Designing a minibinder against a phasin domain-containing protein

A surface that mixes exposed methionines with acidic and amide side chains poses a chemical problem: a binder has to cover the greasy groups without leaving the polar ones cut off from both water and partners. That was the situation at this site on a phasin domain-containing protein from Alphaproteobacteria. All structures here were computed, and every verdict on binding was a prediction drawn from a modelled interface, not a measurement.

Target sequence: MTQEDPVLGTGDLSAERLVKANINPATGLATDYLNHFNEVVMLLEMLPAMPECAEDVLAWSPADYETHFENSSFSERQLAIEAYHAAPVRLRAHLETLVSGINSAVLNSQDMIRSAVSPSEVAFELAEKATNEIKPLIAMASGVIHGHISAQDVPAHEGSEAQAEIDALFA

Starting binder sequence: DEDRDERAKRYFRRIIRLLIRFLRQLFGPSDKEPPRYYYKRLMKAVDEFLENTGDDEVQELAEALKDKAKEYMKDFLLDRRRLRR

Backbone model:
Amino acid sequence: MTQEDPVLGTGDLSAERLVKANINPATGLATDYLNHFNEVVMLLEMLPAMPECAEDVLAWSPADYETHFENSSFSERQLAIEAYHAAPVRLRAHLETLVSGINSAVLNSQDMIRSAVSPSEVAFELAEKATNEIKPLIAMASGVIHGHISAQDVPAHEGSEAQAEIDALFA
Amino acid sequence: DEDRDERAKRYFRRIIRLLIRFLRQLFGPSDKEPPRYYYKRLMKAVDEFLENTGDDEVQELAEALKDKAKEYMKDFLLDRRRLRR
């Protein structure tokens, strides 16, 4: 049927082009997709201190991978979408499962705000949900995007050296 | 008095909006300004807001916001290093 099925590392999906577009060349996936989750998680975590964030939490809506990039102004958005279709099926399925869990948790958080007398009433509970439930799911999704399917693949030692170098930039 | 409180809330909402733009530029697919530009703008906006308030709760809140923005900036740099290895 189609000779246009994308294959990572070939044609328009060369590793060099993918890295330049901030797409993981081994997976075809980009952590840039996770930004709309990181945004709402931060807003939820700040609710106890800034209940005004509730308005922005309520304005959040789910976006699937293709829609996220398609609605962006990113010049390489079509590359990101094409690479996503070339991603290993197991990684895509795992990412989509985690995304479904994150979406459900955020939508539930919105329902809690709508049912409350005021955002302050649920702010502490929602901040804890963001930190203890949602953030770990996002971290797992980031791991999948970098090709880490299981906990055994977590690069524990990589983080300490890179973290120290990055911390020095903000010292 | 009441207007001062509402003005402070509008400042904080503007800072939150800048933080959201920073996060979208930091993680989002964009060719515009580098994330460091928005990070600096956010930090400057928070510092300017703090110069106009002596409230201890507001200062603590602003420090928490700055710590969060720094955390996300560090995470961004770490993720980009993993990508380019």
């Amino acid at each position: 049927m189609t000779q246009e099925d994308p294959v990572l590392g070939t044609g328009d999906l060369s590793a060099e082009r993918l890295v330049k577009a901030n797409i993981n060349p081994a997976t075809g996936l980009a952590t840039d997709y996770l930004n709309h989750f990181n945004e709402v998680v931060m807003l939820l975590e700040m609710l106890p201190a800034m209940p005004e964030c509730a308005e922005d939490v309520l304005a959040w809506s789910p976006a699937d991978y293709e829609t996220h990039f398609e609605n962006s102004s990113f010049s390489e958005r079509q590359l990101a979408i094409e690479a996503y279709h070339a991603a290993p099926v197991r990684l895509r399925a795992h990412l989509e499962t985690l995304v479904s869990g994150i979406n459900s948790a955020v939508l539930n958080s919105q329902d809690m705000i709508r049912s409350a007398v005021s955002p302050s009433e649920v702010a502490f509970e929602l901040a804890e949900k963001a930190t203890n439930e949602i953030k770990p799911l996002i971290a797992m999704a980031s791991g999948v995007i970098h090709g880490h399917i299981s906990a055994q693949d977590v690069p524990a030692h990589e983080g300490s050296e890179a973290q120290a170098e990055i911390d020095a930039l903000f010292a | 008095d009441e207007d001062r409180d509402e003005r402070a809330k509008r400042y904080f909402r503007r800072i939150i909006r800048l933080l959201i733009r920073f996060l979208r530029q930091l993680f989002g697919p964009s060719d515009k300004e580098p994330p460091r530009y928005y990070y600096k703008r956010l930090m400057k906006a928070v510092d300017e807001f703090l110069e106009n308030t002596g409230d201890d709760e507001v200062q603590e809140l602003a420090e928490a916001l700055k710590d969060k923005a720094k955390e996300y900036m560090k995470d961004f740099l770490l993720d980009r290093r993993r990508l380019r290895r």

The binder had 85 residues and three helices. Its first helix ran from target M50 and E55 past M42 and E39 to N35. Its third helix covered target M42 and M46 and also reached N22, H146, I166 and F170. Each candidate was made from the incumbent, meaning the best design so far, and compared with it. Mutations always refer to the binder.

Candidate 1 combined L19F, K68R and M73V, and ranked lower than the starting design. Binder L19 had rested on target M42, binder K68 had lain across M42 and M46 while pairing with E45, and binder M73 had touched F170. The mutant could not be placed reliably on the target, so no new contacts were available to explain the result.

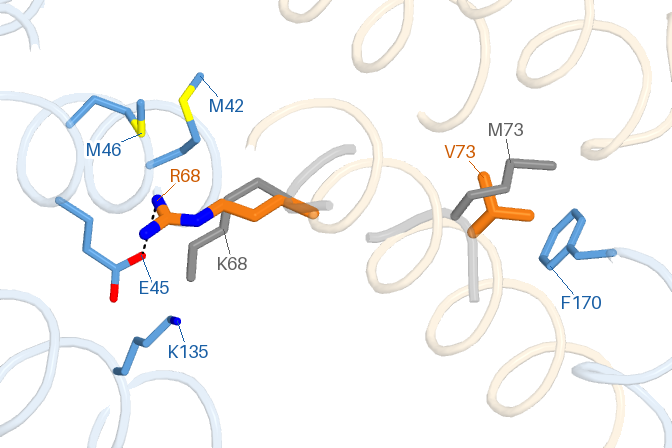
K68R and M73V are shown with target M42, E45, M46, K135 and F170, with old side chains in gray, new ones in orange and target residues in blue. The close-ups each come from a single predicted structure, whose polar contacts are dashed; the text follows the consensus of the predictions, so the two can differ.

Candidate 2 carried F27Y alone and ranked far higher. The phenylalanine had packed against target N35 and N38, whereas the tyrosine lay against D32 and N35. The backbone of binder L23 also gained a hydrogen bond to target N35, although contacts with target D56 and S75 were lost. A ring with a polar hydroxyl plausibly suited this acid and amide patch better, though no hydrogen bond from the hydroxyl itself appeared. This design became the incumbent.

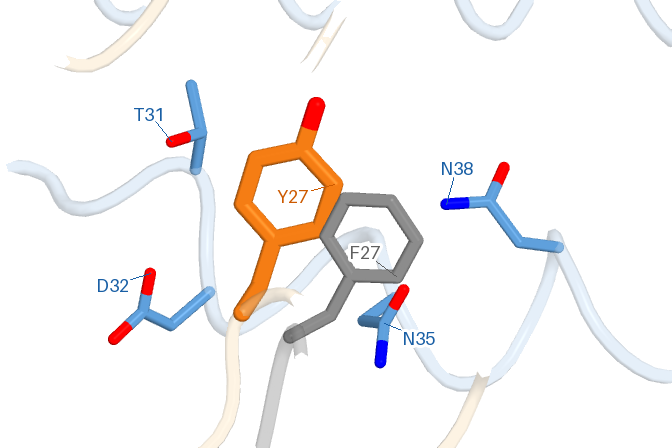
F27Y is shown with target T31, D32, N35 and N38.

With L26S, L61F and Y72I, candidate 3 ranked lower. Binder position 26 had no lasting contact in either form. The phenylalanine at 61 extended that position's reach from target A49 to M46 and M50, but the isoleucine at 72 gave up the tyrosine's packing on target N38 and M42. The backbone hydrogen bond to target N35 also disappeared. These losses may have outweighed the added methionine coverage.

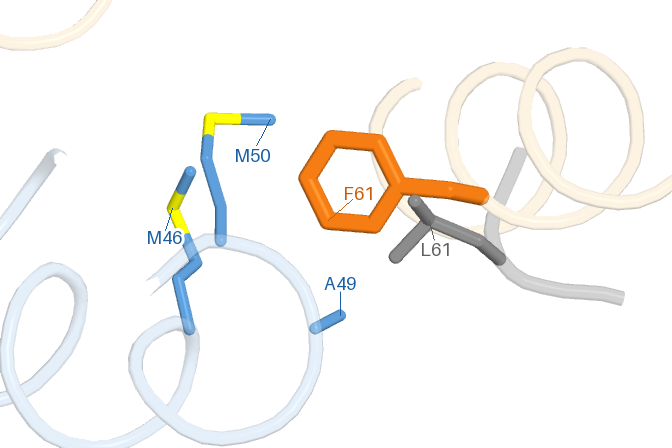
L61F is shown beside target M46, A49 and M50.

The single mutation D67R in candidate 4 ranked far lower. Neither side chain held a steady contact with the target, so the contacts did not explain the drop. Reversing a charge might have disturbed the binder's own arginine- and lysine-rich helices.

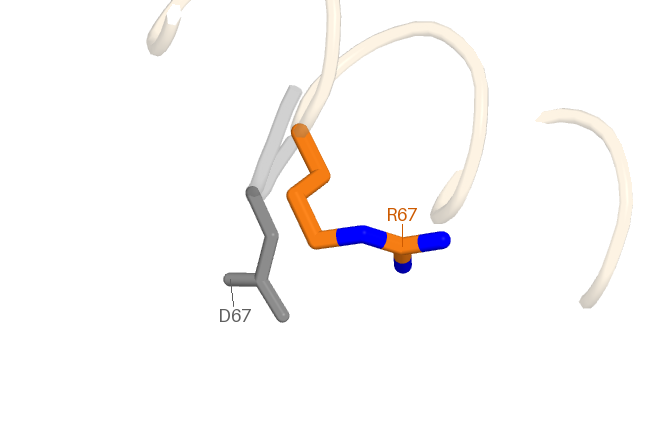
D67R is shown with no target residue close enough to be drawn.

Candidate 5 introduced Y27K, L65V and Y72V, and it ranked far lower. The lysine only grazed target D32, N35 and F74, where the tyrosine had packed on the first two. Binder V65 scarcely reached target M46, the leucine's partner, and binder V72 kept M42 but lost N38. A hydrogen bond to target N35 and a salt bridge to E165 went too. Thinner packing was a likely cause, though no one mutation could be blamed.

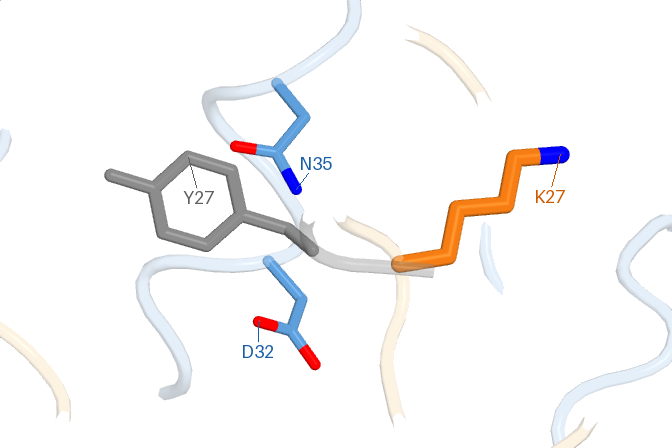
Y27K is shown with target D32 and N35, with the old binder laid onto the new pose.

D79E, the only mutation in candidate 6, ranked far lower than the incumbent. The aspartate had hydrogen bonded to target T31 and H146 and packed against T31. The glutamate kept H146 but traded T31 for S142, and binder L23 lost its backbone bond to target N35. Since the charge was unchanged, the extra methylene probably carried the carboxylate beyond its best position.

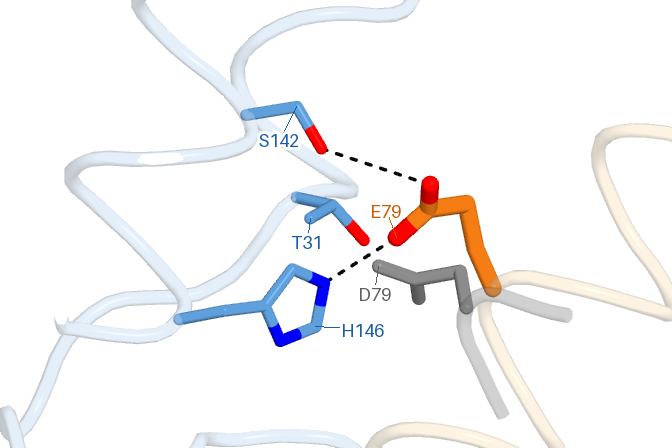
D79E is shown among target T31, S142 and H146.

Candidate 7 made the mutation L83R and ranked lower. The leucine had lain against target N22 and N24, while the arginine hydrogen bonded to N22 and leaned on H146. Elsewhere, the backbone bonds to target N35 were rearranged, binder Y27 left target D32, and binder D79 lost its bond to target T31. The new contacts apparently did not repay the disturbance to existing ones.

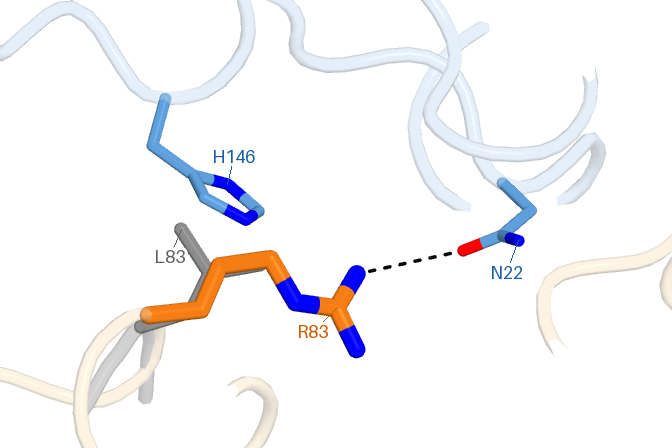
L83R is shown with target N22 and H146, with the old binder laid onto the new pose.

Y27F, Y72N and L83M together made candidate 8, which ranked far lower. The methionine kept the leucine's contacts with target N22 and N24 and added I23, but the short asparagine at binder position 72 left target N38 and hardly met M42. The restored phenylalanine moved from target D32 back to N38, with its backbone bonded to N35. Undoing F27Y probably contributed, given that mutation's large effect alone.

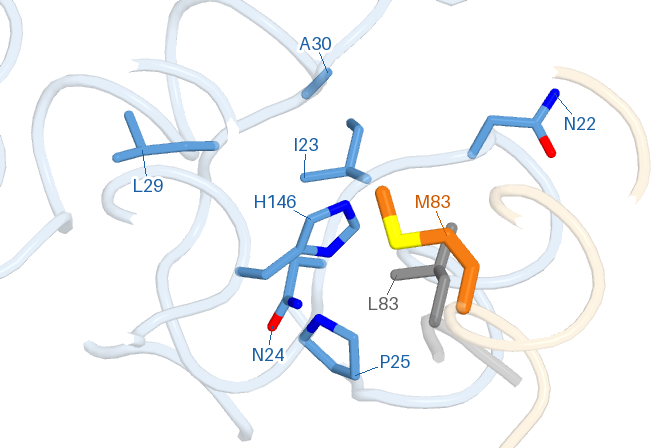
L83M is shown with target N22, I23, N24, P25, L29, A30 and H146.

Candidate 9 paired F12L with F76V and ranked lower. Leucine packed on target M50 as phenylalanine had, and binder position 76 had no stable target contact before or after. The contacts left this outcome unexplained.

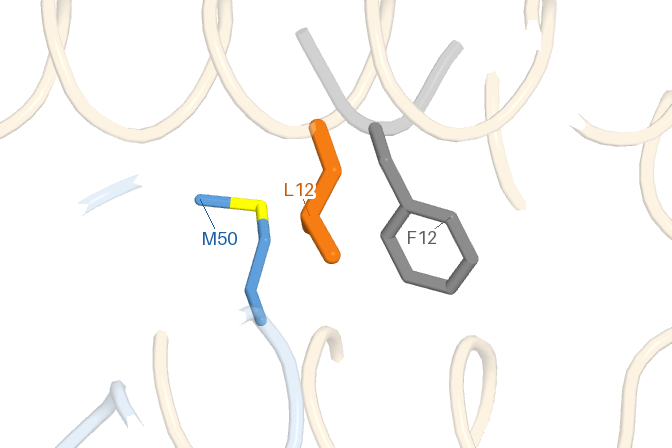
F12L is shown next to target M50.

For candidate 10, the mutations were Y39L and Y72N, and the ranking was lower. Binder position 39 stayed on target F170, while the asparagine again surrendered most of the tyrosine's packing on target N38 and M42. New contacts formed with target D56, L169 and F170, but binder Y27 slipped off target D32 and binder R85 lost its salt bridge to E158. Removing the ring at 72 may have mattered, although it was not tested alone.

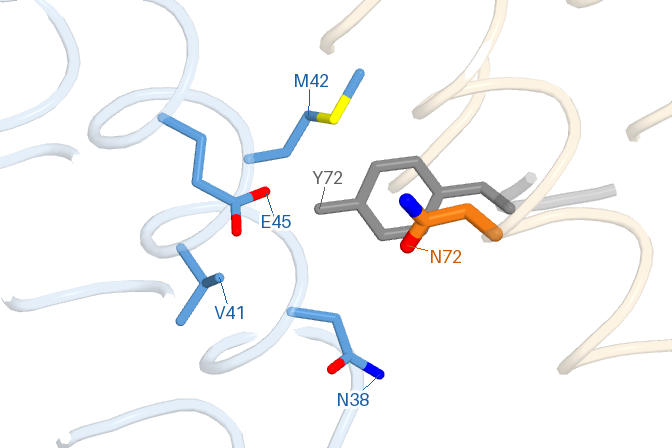
Y72N is shown with target N38, V41, M42 and E45.

Candidate 11 brought K9R, L23R and G28R, and ranked higher. Binder positions 9 and 28 had lacked steady partners. Now R9 lay along target M50 and formed a salt bridge with E52, while R28 lay on target F74 and paired with D32. At binder position 23, leucine's packing on target M42 gave way to arginine's on N35 and N38, with a hydrogen bond to N35.

The pose shifted, giving binder R13 salt bridges to target E55 and D56 and taking binder Y72 off target N38. Arginine can pack with its long stem while its tip meets an acid or amide, which plausibly suited this mixed surface. The credit belonged to the three mutations as a set, and all joined F27Y in the new incumbent.

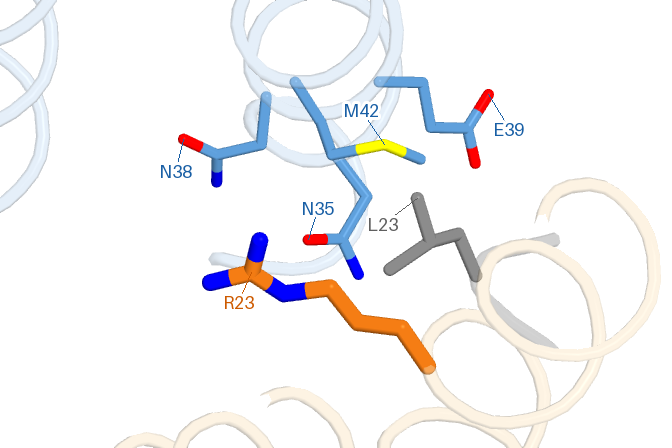
L23R is shown with target N35, N38, E39 and M42.

R28Q, P29Y and F76W went into candidate 12, which ranked lower. The glutamine stayed on target F74 but replaced the salt bridge to D32 with a hydrogen bond. The tyrosine bonded to target S73, whereas the proline had only brushed N22, and binder position 76 remained at the fringe of target N22. Losing the charge pair may have cost more than the new contacts supplied.

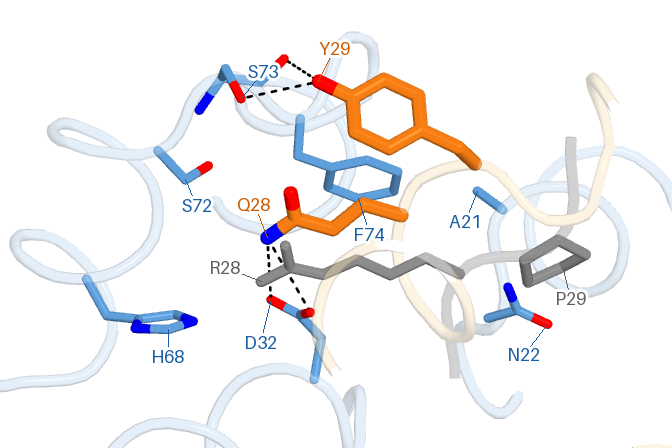
R28Q and P29Y are shown with target A21, N22, D32, H68, S72, S73 and F74.

Candidate 13, bearing R23Y and L61I, ranked far lower. Binder R23 had engaged target N35 and N38, while binder L61 had been in only marginal contact with M46 and A49. No dependable model of the new complex emerged, so the loss of the arginine's contacts was only a possible explanation.

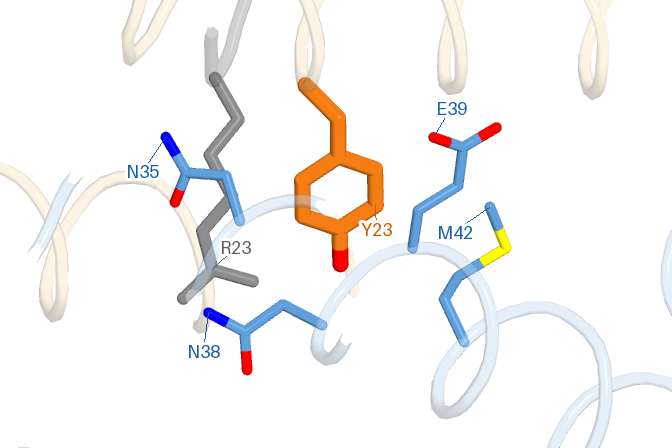
R23Y is shown with target N35, N38, E39 and M42.

Candidate 14 joined Y72N to R81K and ranked far lower. Binder Y72 had only skimmed target M42, but binder R81 had hydrogen bonded to the backbone of target A151 and V154. Neither replacement kept a steady contact, and the binder adopted a different pose. Lysine may have been unable to span two backbone groups as arginine's broad tip can, though Y72N could also have been responsible.

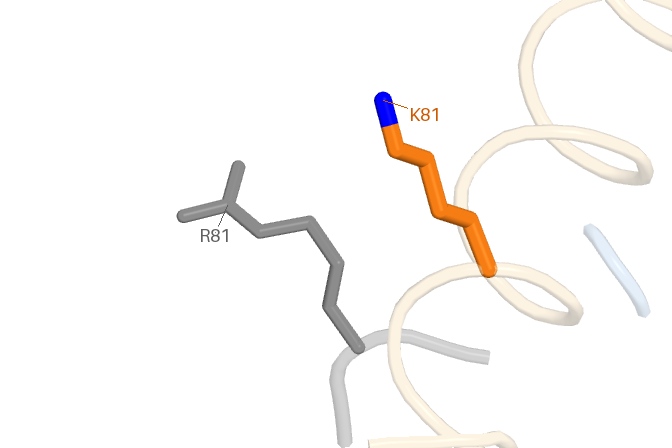
R81K is shown with the old binder laid onto the new pose and no target residue close enough to be drawn.

With F12L and R17K, candidate 15 ranked higher and became the incumbent. The leucine preserved packing on target M50, and the lysine just reached target D56, where the arginine had held no steady contact. Elsewhere, binder R9 bonded to the backbone of target A49, binder S30 bonded to S75, and binder L61 settled onto M46, while binder R23 lost its bond to N35. The gain may have come from these indirect adjustments. F12L had also appeared in a lower-ranking candidate, with another partner and an earlier incumbent, so it could not be called helpful alone.

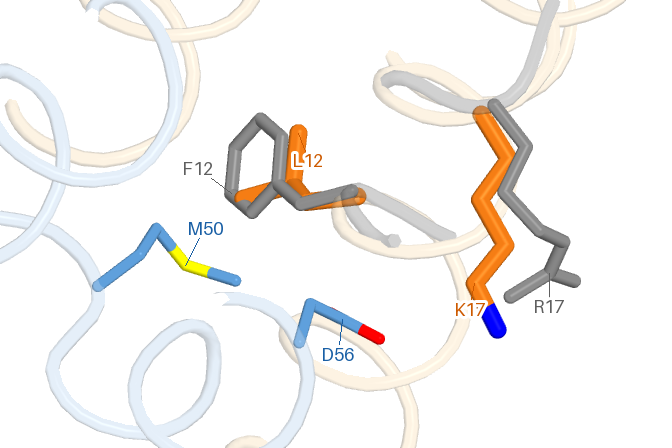
F12L and R17K are shown with target M50 and D56.

Candidate 15 was the best design overall. It carried K9R, F12L, R17K, L23R, F27Y and G28R, ranked far higher than the start, and had a confidently predicted interface.

Final binder sequence: DEDRDERARRYLRRIIKLLIRFRRQLYRPSDKEPPRYYYKRLMKAVDEFLENTGDDEVQELAEALKDKAKEYMKDFLLDRRRLRR

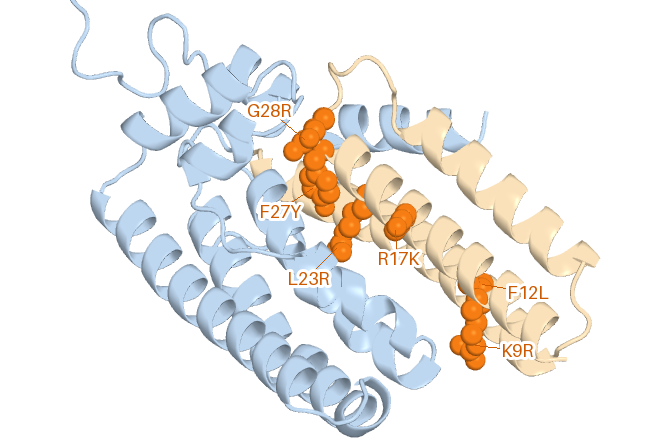
The whole final complex is shown with the target in pale blue, the binder in pale orange and the side chains that differ from the start as orange spheres.

The predictions favored a binder that met the target's acids with arginines along the first helix and the following loop: R9 at target E52, R13 at E55 and D56, R24 at E39, and R28 at D32. Binder R23 covered target N35 and N38. The clearest single preference was for tyrosine over phenylalanine at binder position 27, beside target D32 and N35. The favored design also kept nonpolar side chains at binder positions 12, 16, 20, 61 and 65 over the target's methionines, and used binder Y39, M73 and L77 to cover the patch around target I166 and F170.

Near the binder's C terminus, the predictions favored the short aspartate at 79 between target T31 and H146, and leucine over arginine at 83 against target N22 and N24. Less certainly, they favored arginine at binder position 81 for bonding to the target backbone. The mutations they most clearly argued against were D67R, D79E and L83R, each of which ranked lower or far lower alone. Shrinking binder Y72 also looked best avoided, since every candidate that did so ranked below its incumbent, although always in company with other mutations.